The target was a bacterial acylphosphatase.

Target sequence: MREPIRRRYFAKGSVQGVGYRIFALRAAEMLSVKGWVRNLPDGRTVEVVGEADNHTLRAFEGQLRVGPDGALVQILERVDPDEDELLSGFEIRP

Starting minibinder sequence: MSKFRGPILFSGDGDVAVVLMRKNGKPIVVIQAEGIEALIFSDPELAERAARLAERLARSEKALAVLEEIERRKLSPEEAVERLEEALR

A model of the two together, with the target as the first chain:
């Protein structure tokens, strides 16, 4: 069994108001990725946390880089995750 | 022409994952592997050619080395798909 890892991403560009959070949720459901997604207050960034084995997260990241119809993902930046939260599914957060 | 509507994942025990998806009604193929930048085919013809290789890419012991070569040599999208076709025939 591969050990799960957690990654945190900032998707930057024209990514709010275009269905990006629902797109991320569907990708996570397809791949069985735990985590969450939310819009940041800057109006141009979506924050995503994903937890799964490394192979699965590579596929998830690939979908996040493409995004839904109408989105322009200019940057997908990976940063250190917050490690003190237990994740049980994938959800859209405020 | 691919008729898939939702994302399709090809992955196995190898180092490469391939996602077939659509954006704006067009096929897109994303090839991911450890240690390289994602390889994305969005030109319709090249995406269809890459899609036909997806299962073989996910299973092949050669795929990672070819992807590393593609990145190192900075091959164009057409050159990249030709190289993958050659390696996986």
């Amino acid at each position: 069994m591969r050990e799960p890892i957690r990654r945190r991403y900032f998707a930057k560009g024209s990514v709010q108001g275009v269905g990006y959070r629902i797109f991320a949720l569907r990708a996570a459901e397809m791949l069985s990725v735990k985590g969450w997604v939310r819009n940041l207050p800057d109006g141009r960034t979506v924050e995503v946390v994903g937890e799964a084995d490394n192979h699965t997260l590579r596929a998830f990241e690939g979908q996040l880089r493409v995004g839904p119809d109408g989105a322009l993902v200019q940057i997908l930046e990976r940063v250190d995750p917050d490690e003190d939260e237990l994740l049980s599914g994938f959800e859209i957060r405020p | 022409m691919s008729k898939f509507r939702g994302p399709i994942l090809f992955s196995g025990d190898g180092d490469v994952a391939v996602v077939l998806m659509r954006k704006n009604g067009k096929p897109i193929v994303v090839i991911q592997a450890e240690g390289i930048e994602a390889l994305i085919f969005s030109d319709p013809e090249l995406a269809e050619r890459a899609a036909r290789l997806a299962e073989r890419l996910a299973r092949s012991e050669k795929a990672l080395a070819v992807l590393e070569e593609i990145e190192r040599r900075k091959l164009s999208p057409e050159e990249a798909v030709e190289r993958l076709e050659e390696a996986l025939r």

Nothing was measured experimentally; all structures and effects on binding were computational predictions.

## Design 1: Ala38→Lys

The Ala38→Lys variant seemed, in prediction, to bind less strongly than the incumbent, here the starting binder. Ala38, in a binder loop, had grazed target Arg65, and with lysine no reliable complex was found. A long, positively charged side chain probably sat poorly beside the arginine. The edit was dropped.

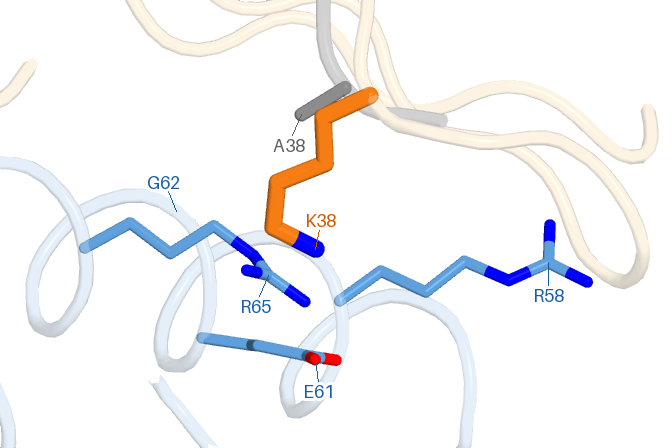
Ala38→Lys near target Arg58, Glu61, Gly62 and Arg65, with the old side chain gray, the new one orange and target residues blue. Dashes in these pictures mark polar contacts in a single prediction; only those that persist from model to model count as bonds in the text.

## Design 2: Asp15→Asn

By the model's reckoning, Asp15→Asn gave about as good a binder as the incumbent. This loop residue gave up a backbone hydrogen bond to target Arg58, while binder Lys23 gained a bond to the backbone of target Pro68. The aspartate had formed no salt bridge, which may explain why its charge was dispensable here. The incumbent stayed.

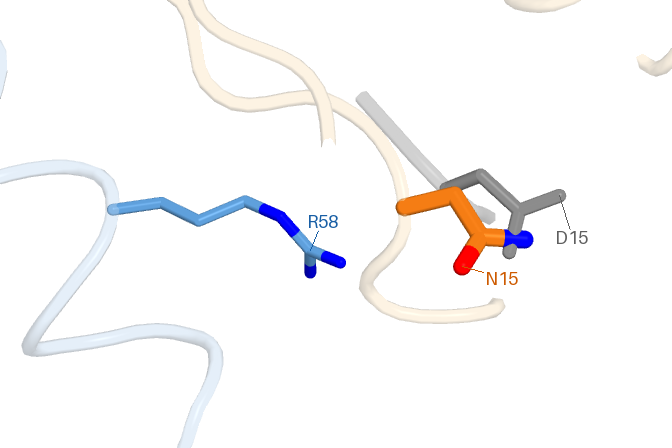
Asp15→Asn beside target Arg58, with the old binder laid onto the new pose.

## Design 3: Glu45→Ser

The binder with Glu45→Ser was expected to bind about as avidly as the incumbent. Neither side chain at this position in the binder's first helix made lasting contact with the target. Binder Asp15 lost its backbone bond to target Arg58, at no evident cost. The edit was not kept.

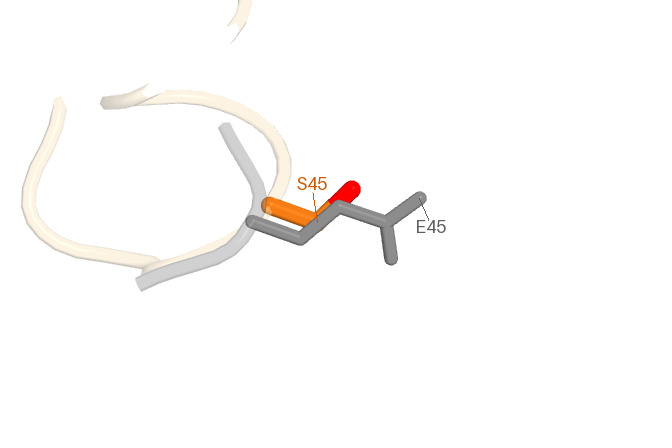
Glu45→Ser, with no target residue close enough to be drawn.

## Design 4: Glu34→Asn

With Glu34→Asn in place, predicted binding was weaker than for the incumbent. From a binder loop, the glutamate had hydrogen-bonded to target Asn54 and formed a salt bridge with target Arg58. The variant had no convincing pose, plausibly because asparagine was shorter and uncharged. Glu34 was retained.

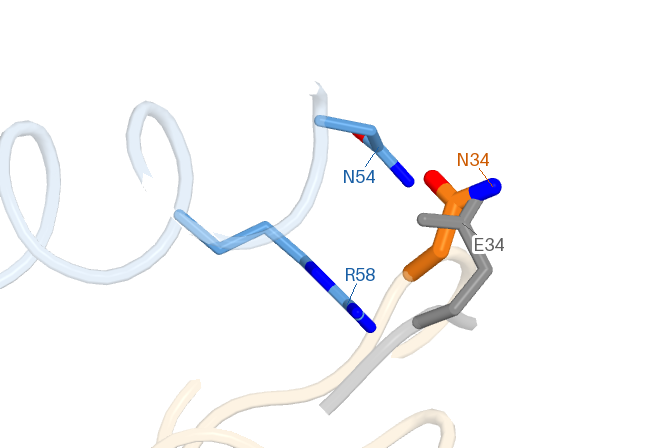
Glu34→Asn near target Asn54 and Arg58.

## Design 5: Leu9→His/Ala17→Asp

The Leu9→His/Ala17→Asp variant appeared in the model to bind far more strongly than the incumbent. On the binder's first strand, Leu9 had packed against target Leu31 and Ala59; histidine kept only Ala59. On the second strand, Ala17 had merely brushed target His55 and Ala59. Aspartate packed against target His55 and Arg58, hydrogen-bonding to the first and forming a salt bridge with the second.

A carboxylate suited these neighbours, one a hydrogen-bond donor and the other positively charged, although this design alone could not apportion credit between the edits. Both were carried forward in the new incumbent.

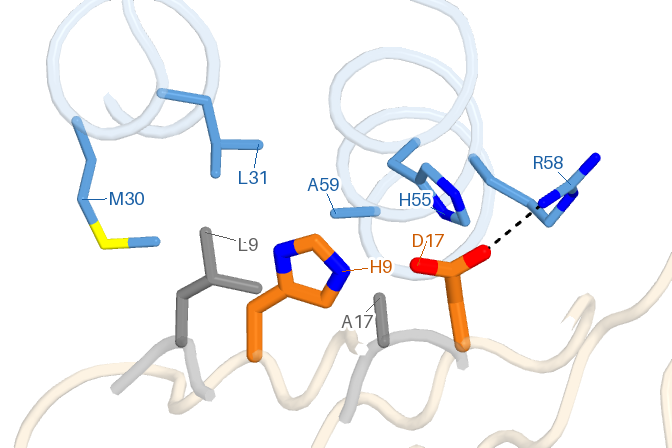
Leu9→His/Ala17→Asp with target Met30, Leu31, His55, Arg58 and Ala59.

## Design 6: Gly12→Glu/Ala38→Tyr

The model rated Gly12→Glu/Ala38→Tyr a much weaker binder than the incumbent. Of these binder loop residues, Gly12 had lightly touched target Arg2 and His55, and Ala38 now rested against target Arg65. No dependable pose emerged. Glutamate may have constrained the loop, or tyrosine may have crowded the arginine; both edits were discarded.

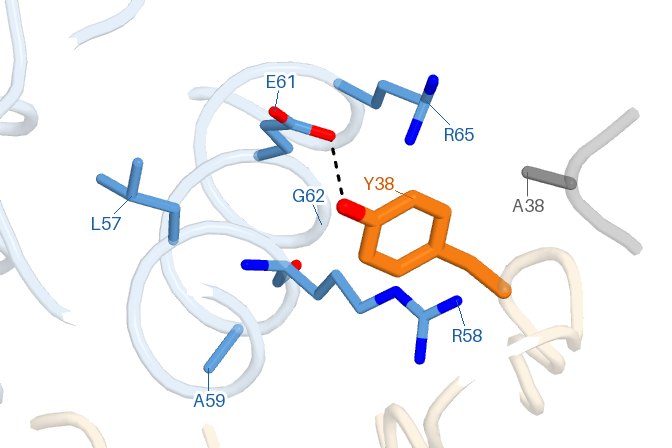
Ala38→Tyr with target Leu57, Arg58, Ala59, Glu61, Gly62 and Arg65.

## Design 7: Gln32→Asp

The binder with Gln32→Asp was predicted to bind far less avidly than the incumbent. From the binder's third strand, glutamine had packed against target Arg58 and hydrogen-bonded to the backbone of target Arg58 and Gly62. The variant could not be placed with confidence. Aspartate was shorter and could not donate hydrogen bonds to backbone carbonyls, which probably outweighed any attraction to the arginine. Gln32 stayed.

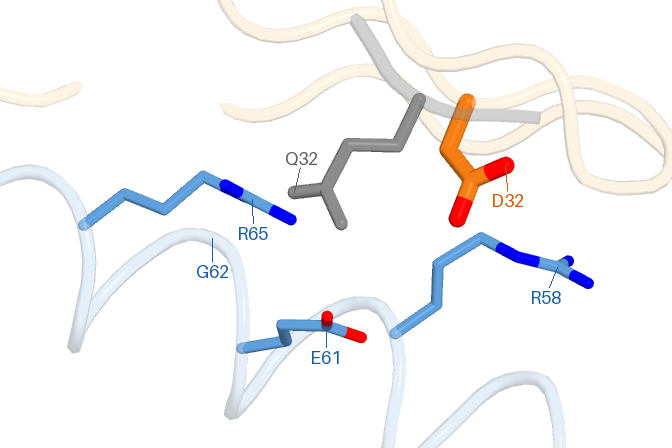
Gln32→Asp laid onto the earlier design's pose, with target Arg58, Glu61, Gly62 and Arg65.

## Design 8: Asp17→Leu/Asn24→His

With Asp17→Leu/Asn24→His, computed binding was much weaker than for the incumbent, and no credible complex formed. Leucine could not reproduce the polar bonds from binder Asp17 to target His55 and Arg58. Asn24, in a binder loop, had lain against target Asp69 and bonded to it through its own backbone. Losing the carboxylate was a plausible cause, but histidine may have contributed. Neither edit was kept.

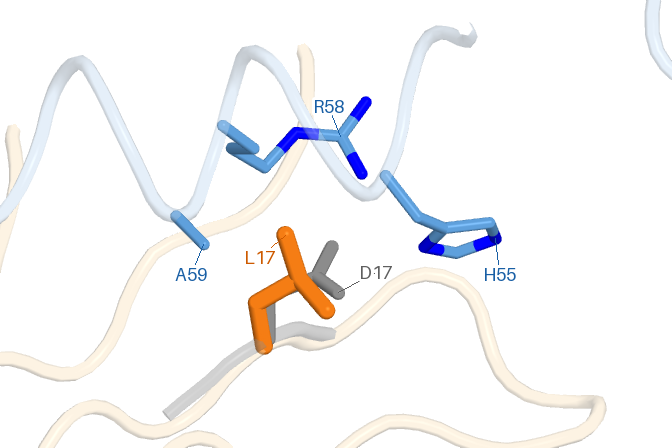
Asp17→Leu laid onto the earlier design's pose, with target His55, Arg58 and Ala59.

## Design 9: Ala38→Ser

The Ala38→Ser variant seemed, as modelled, to bind more strongly than the incumbent. Where alanine had only packed against target Arg65, serine hydrogen-bonded to it, apparently supplying an acceptor without the bulk of lysine or tyrosine.

Other contacts shifted too. Binder Gly14 gained a backbone bond to target His55, binder Asp15 formed a salt bridge with target Arg58, and binder Gln32 exchanged its bond to target Gly62 for packing. This design became the incumbent.

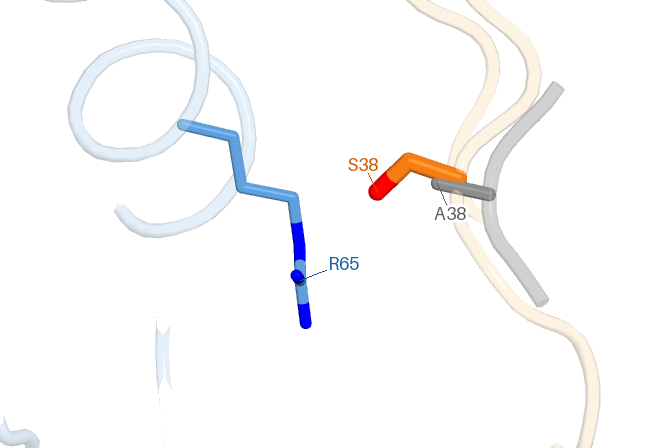
Ala38→Ser beside target Arg65.

## Design 10: Asp15→Tyr

By the model's estimate, Asp15→Tyr gave a far weaker binder than the incumbent. Tyrosine scarcely reached target Arg58, and the new salt bridge was gone. Asparagine had been tolerated before that bridge existed, so the cost could have reflected the lost charge, the ring's bulk, or both. Asp15 was retained.

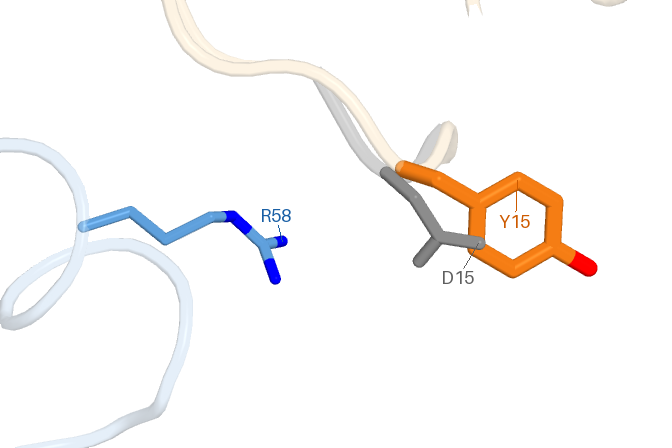
Asp15→Tyr beside target Arg58.

## Design 11: Asp17→Ala

The binder with Asp17→Ala was expected to bind much less avidly than the incumbent. Alanine still packed against target Arg58 but lost the salt bridge and the contacts with target His55. Binder His9 gained packing on target Leu31, and binder Asp13 and Glu34 formed salt bridges with target Arg2 and Arg78, respectively, without making up the loss. This rejected reversion isolated Asp17 and suggested that it had supplied much of the gain in design 5.

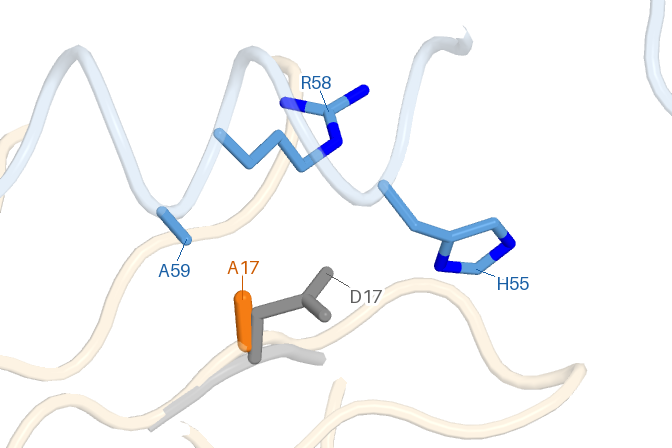
Asp17→Ala with target His55, Arg58 and Ala59.

## Design 12: Asp17→Ala/Gln32→Ala

With Asp17→Ala/Gln32→Ala in place, modelled binding was far weaker than for the incumbent. Binder Ala17 only skimmed target His55, Arg58 and Ala59. Binder Ala32 still packed against target Arg58 but lost glutamine's bond to its backbone and the contact with target Gly62. The salt bridge from binder Asp15 also vanished, and extra packing by binder His9, Ser11 and Val19 did not compensate. Because Asp17→Ala was so costly alone, the share due to Gln32→Ala remained unclear. Both edits were dropped.

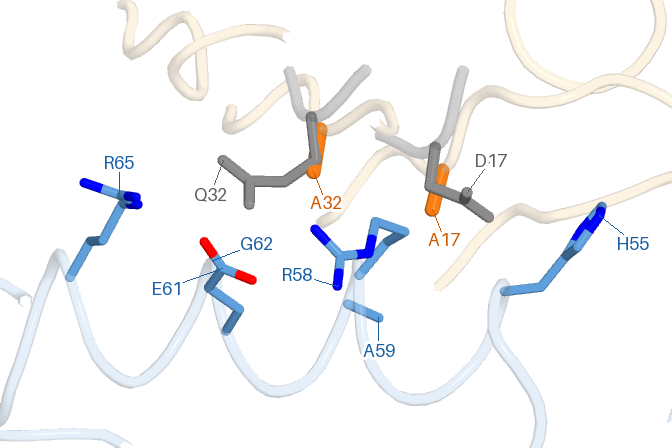
Asp17→Ala/Gln32→Ala with target His55, Arg58, Ala59, Glu61, Gly62 and Arg65.

## Design 13: Ala33→Gln

In prediction, the Ala33→Gln variant bound far less strongly than the incumbent and had no trustworthy pose. Ala33, on the binder's third strand, had made only glancing contact with target Arg58, too little to explain the result. The larger side chain may have disturbed the binder's own packing. Alanine stayed.

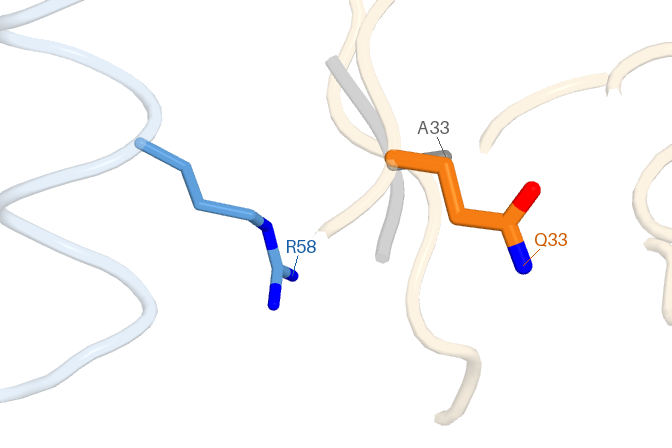
Ala33→Gln near target Arg58.

## Design 14: Gly14→Phe/Lys23→Glu

The model judged Gly14→Phe/Lys23→Glu a much weaker binder than the incumbent and found no reliable pose. Gly14, in a binder loop, had bonded through its backbone to target His55. Lys23, on the binder's second strand, had hydrogen-bonded to the backbone of target Val66 and Ala71 and packed against target Val66, Pro68 and Asp69. Glutamate would have put a negative charge near backbone carbonyls and an aspartate, a likely mismatch, though the edits were not separated. Both were discarded.

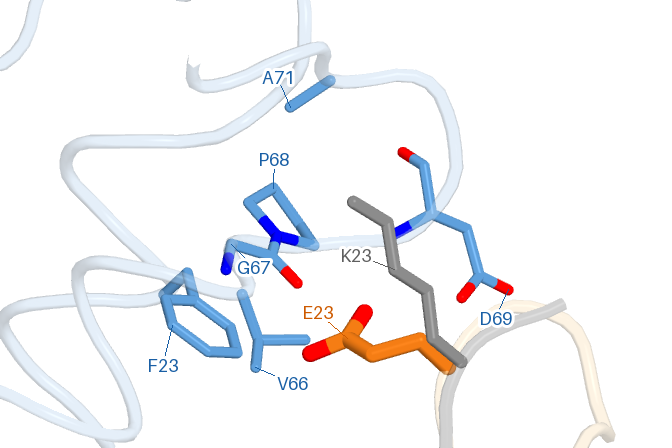
Lys23→Glu laid onto the earlier design's pose, with target Phe23, Val66, Gly67, Pro68, Asp69 and Ala71.

## Design 15: Gly14→Tyr

The binder with Gly14→Tyr was predicted to bind more avidly than the incumbent, and replaced it. Tyrosine lost glycine's backbone bond to target His55 and hardly touched that residue, while binder Asp15 gained packing against target Arg58. These contacts did not clearly explain the gain; the loop may have settled into a more suitable shape. Tolerance of a ring here also pointed toward Lys23→Glu as the main liability in design 14.

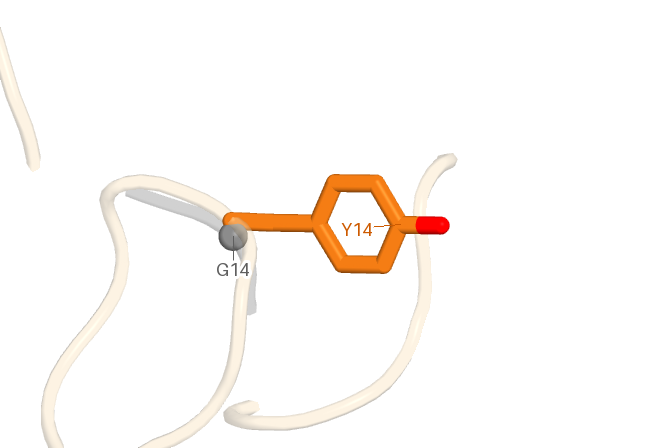
Gly14→Tyr, with no target residue close enough to be drawn.

## Design 16: Val30→Asn

With Val30→Asn, computed binding was far weaker than for the incumbent. Valine, on the binder's third strand, had packed against target Gly62. Asparagine kept that contact and added a hydrogen bond to the glycine's backbone, while binder Asp15 lost its packing on target Arg58. One bond probably did not repay the cost of shielding an amide from water and removing a good strand-forming residue. Val30 was retained.

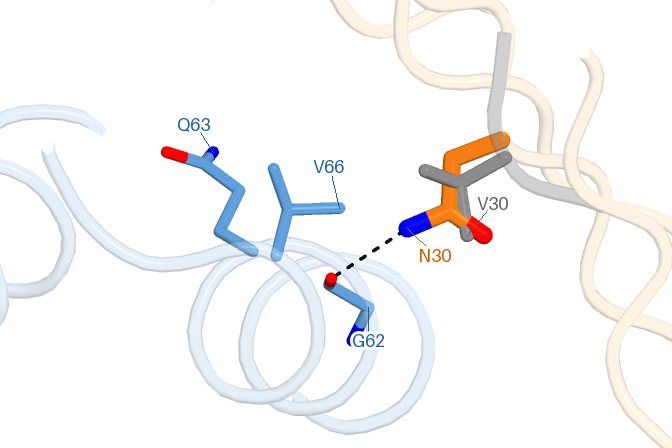
Val30→Asn with target Gly62, Gln63 and Val66.

## Design 17: Asp17→Ala

Asp17→Ala, now alongside binder Tyr14, seemed in the model to bind far less strongly than the incumbent. Alanine again kept only its packing on target Arg58. Binder Asp15 lost its packing on that arginine, and binder Ser38 its bond to target Arg65. New contacts from binder His9 to target Leu31 and Gln63 did not compensate, and Asp17 stayed.

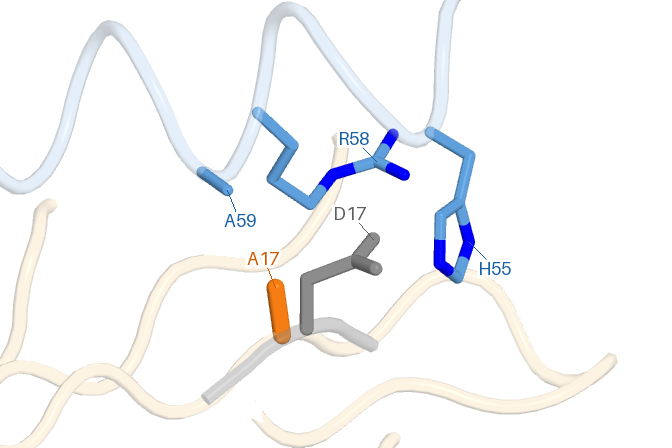
Asp17→Ala with target His55, Arg58 and Ala59.

## What the predictions favored

The best binder was design 15, carrying Leu9→His/Gly14→Tyr/Ala17→Asp/Ala38→Ser. It had a confidently modelled interface and was predicted to bind far more strongly than the starting binder.

Final sequence: MSKFRGPIHFSGDYDVDVVLMRKNGKPIVVIQAEGIESLIFSDPELAERAARLAERLARSEKALAVLEEIERRKLSPEEAVERLEEALR

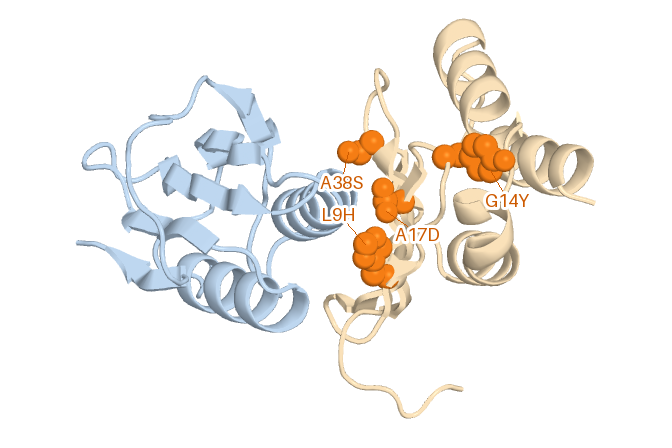
The whole final complex, with the target pale blue, the binder pale orange and side chains that differ from the start as orange spheres.

The predictions favored acidic side chains around target Arg58, supplied by binder Asp15, Asp17 and Glu34. Asp17, which also bonded to target His55, had the clearest support. Target Arg65 was best served by a small hydrogen-bond acceptor at binder position 38. Tyrosine was favored at binder position 14 for uncertain reasons, and His9 was never tested alone.

Farther along the target helix, Gly62 was covered by binder Val30 and Gln32, which appeared to need a nonpolar side chain and a long neutral amide, respectively. Binder Pro7, Val19, Met21 and Ile28, none of them varied, added nonpolar packing across target Phe23, Met30, Ala59, Gln63 and Val66. Beyond the helix, the target's backbone and Asp69 seemed to suit the long, positive donor of binder Lys23.

The predictions argued against removing the acids at binder positions 17 and 34, and against tyrosine at 15, asparagine at 30, aspartate at 32, large side chains at 33 or 38 and, less certainly, charge reversal at 23. Added contacts helped little when they came at the expense of the polar bonds around target His55 and Arg58.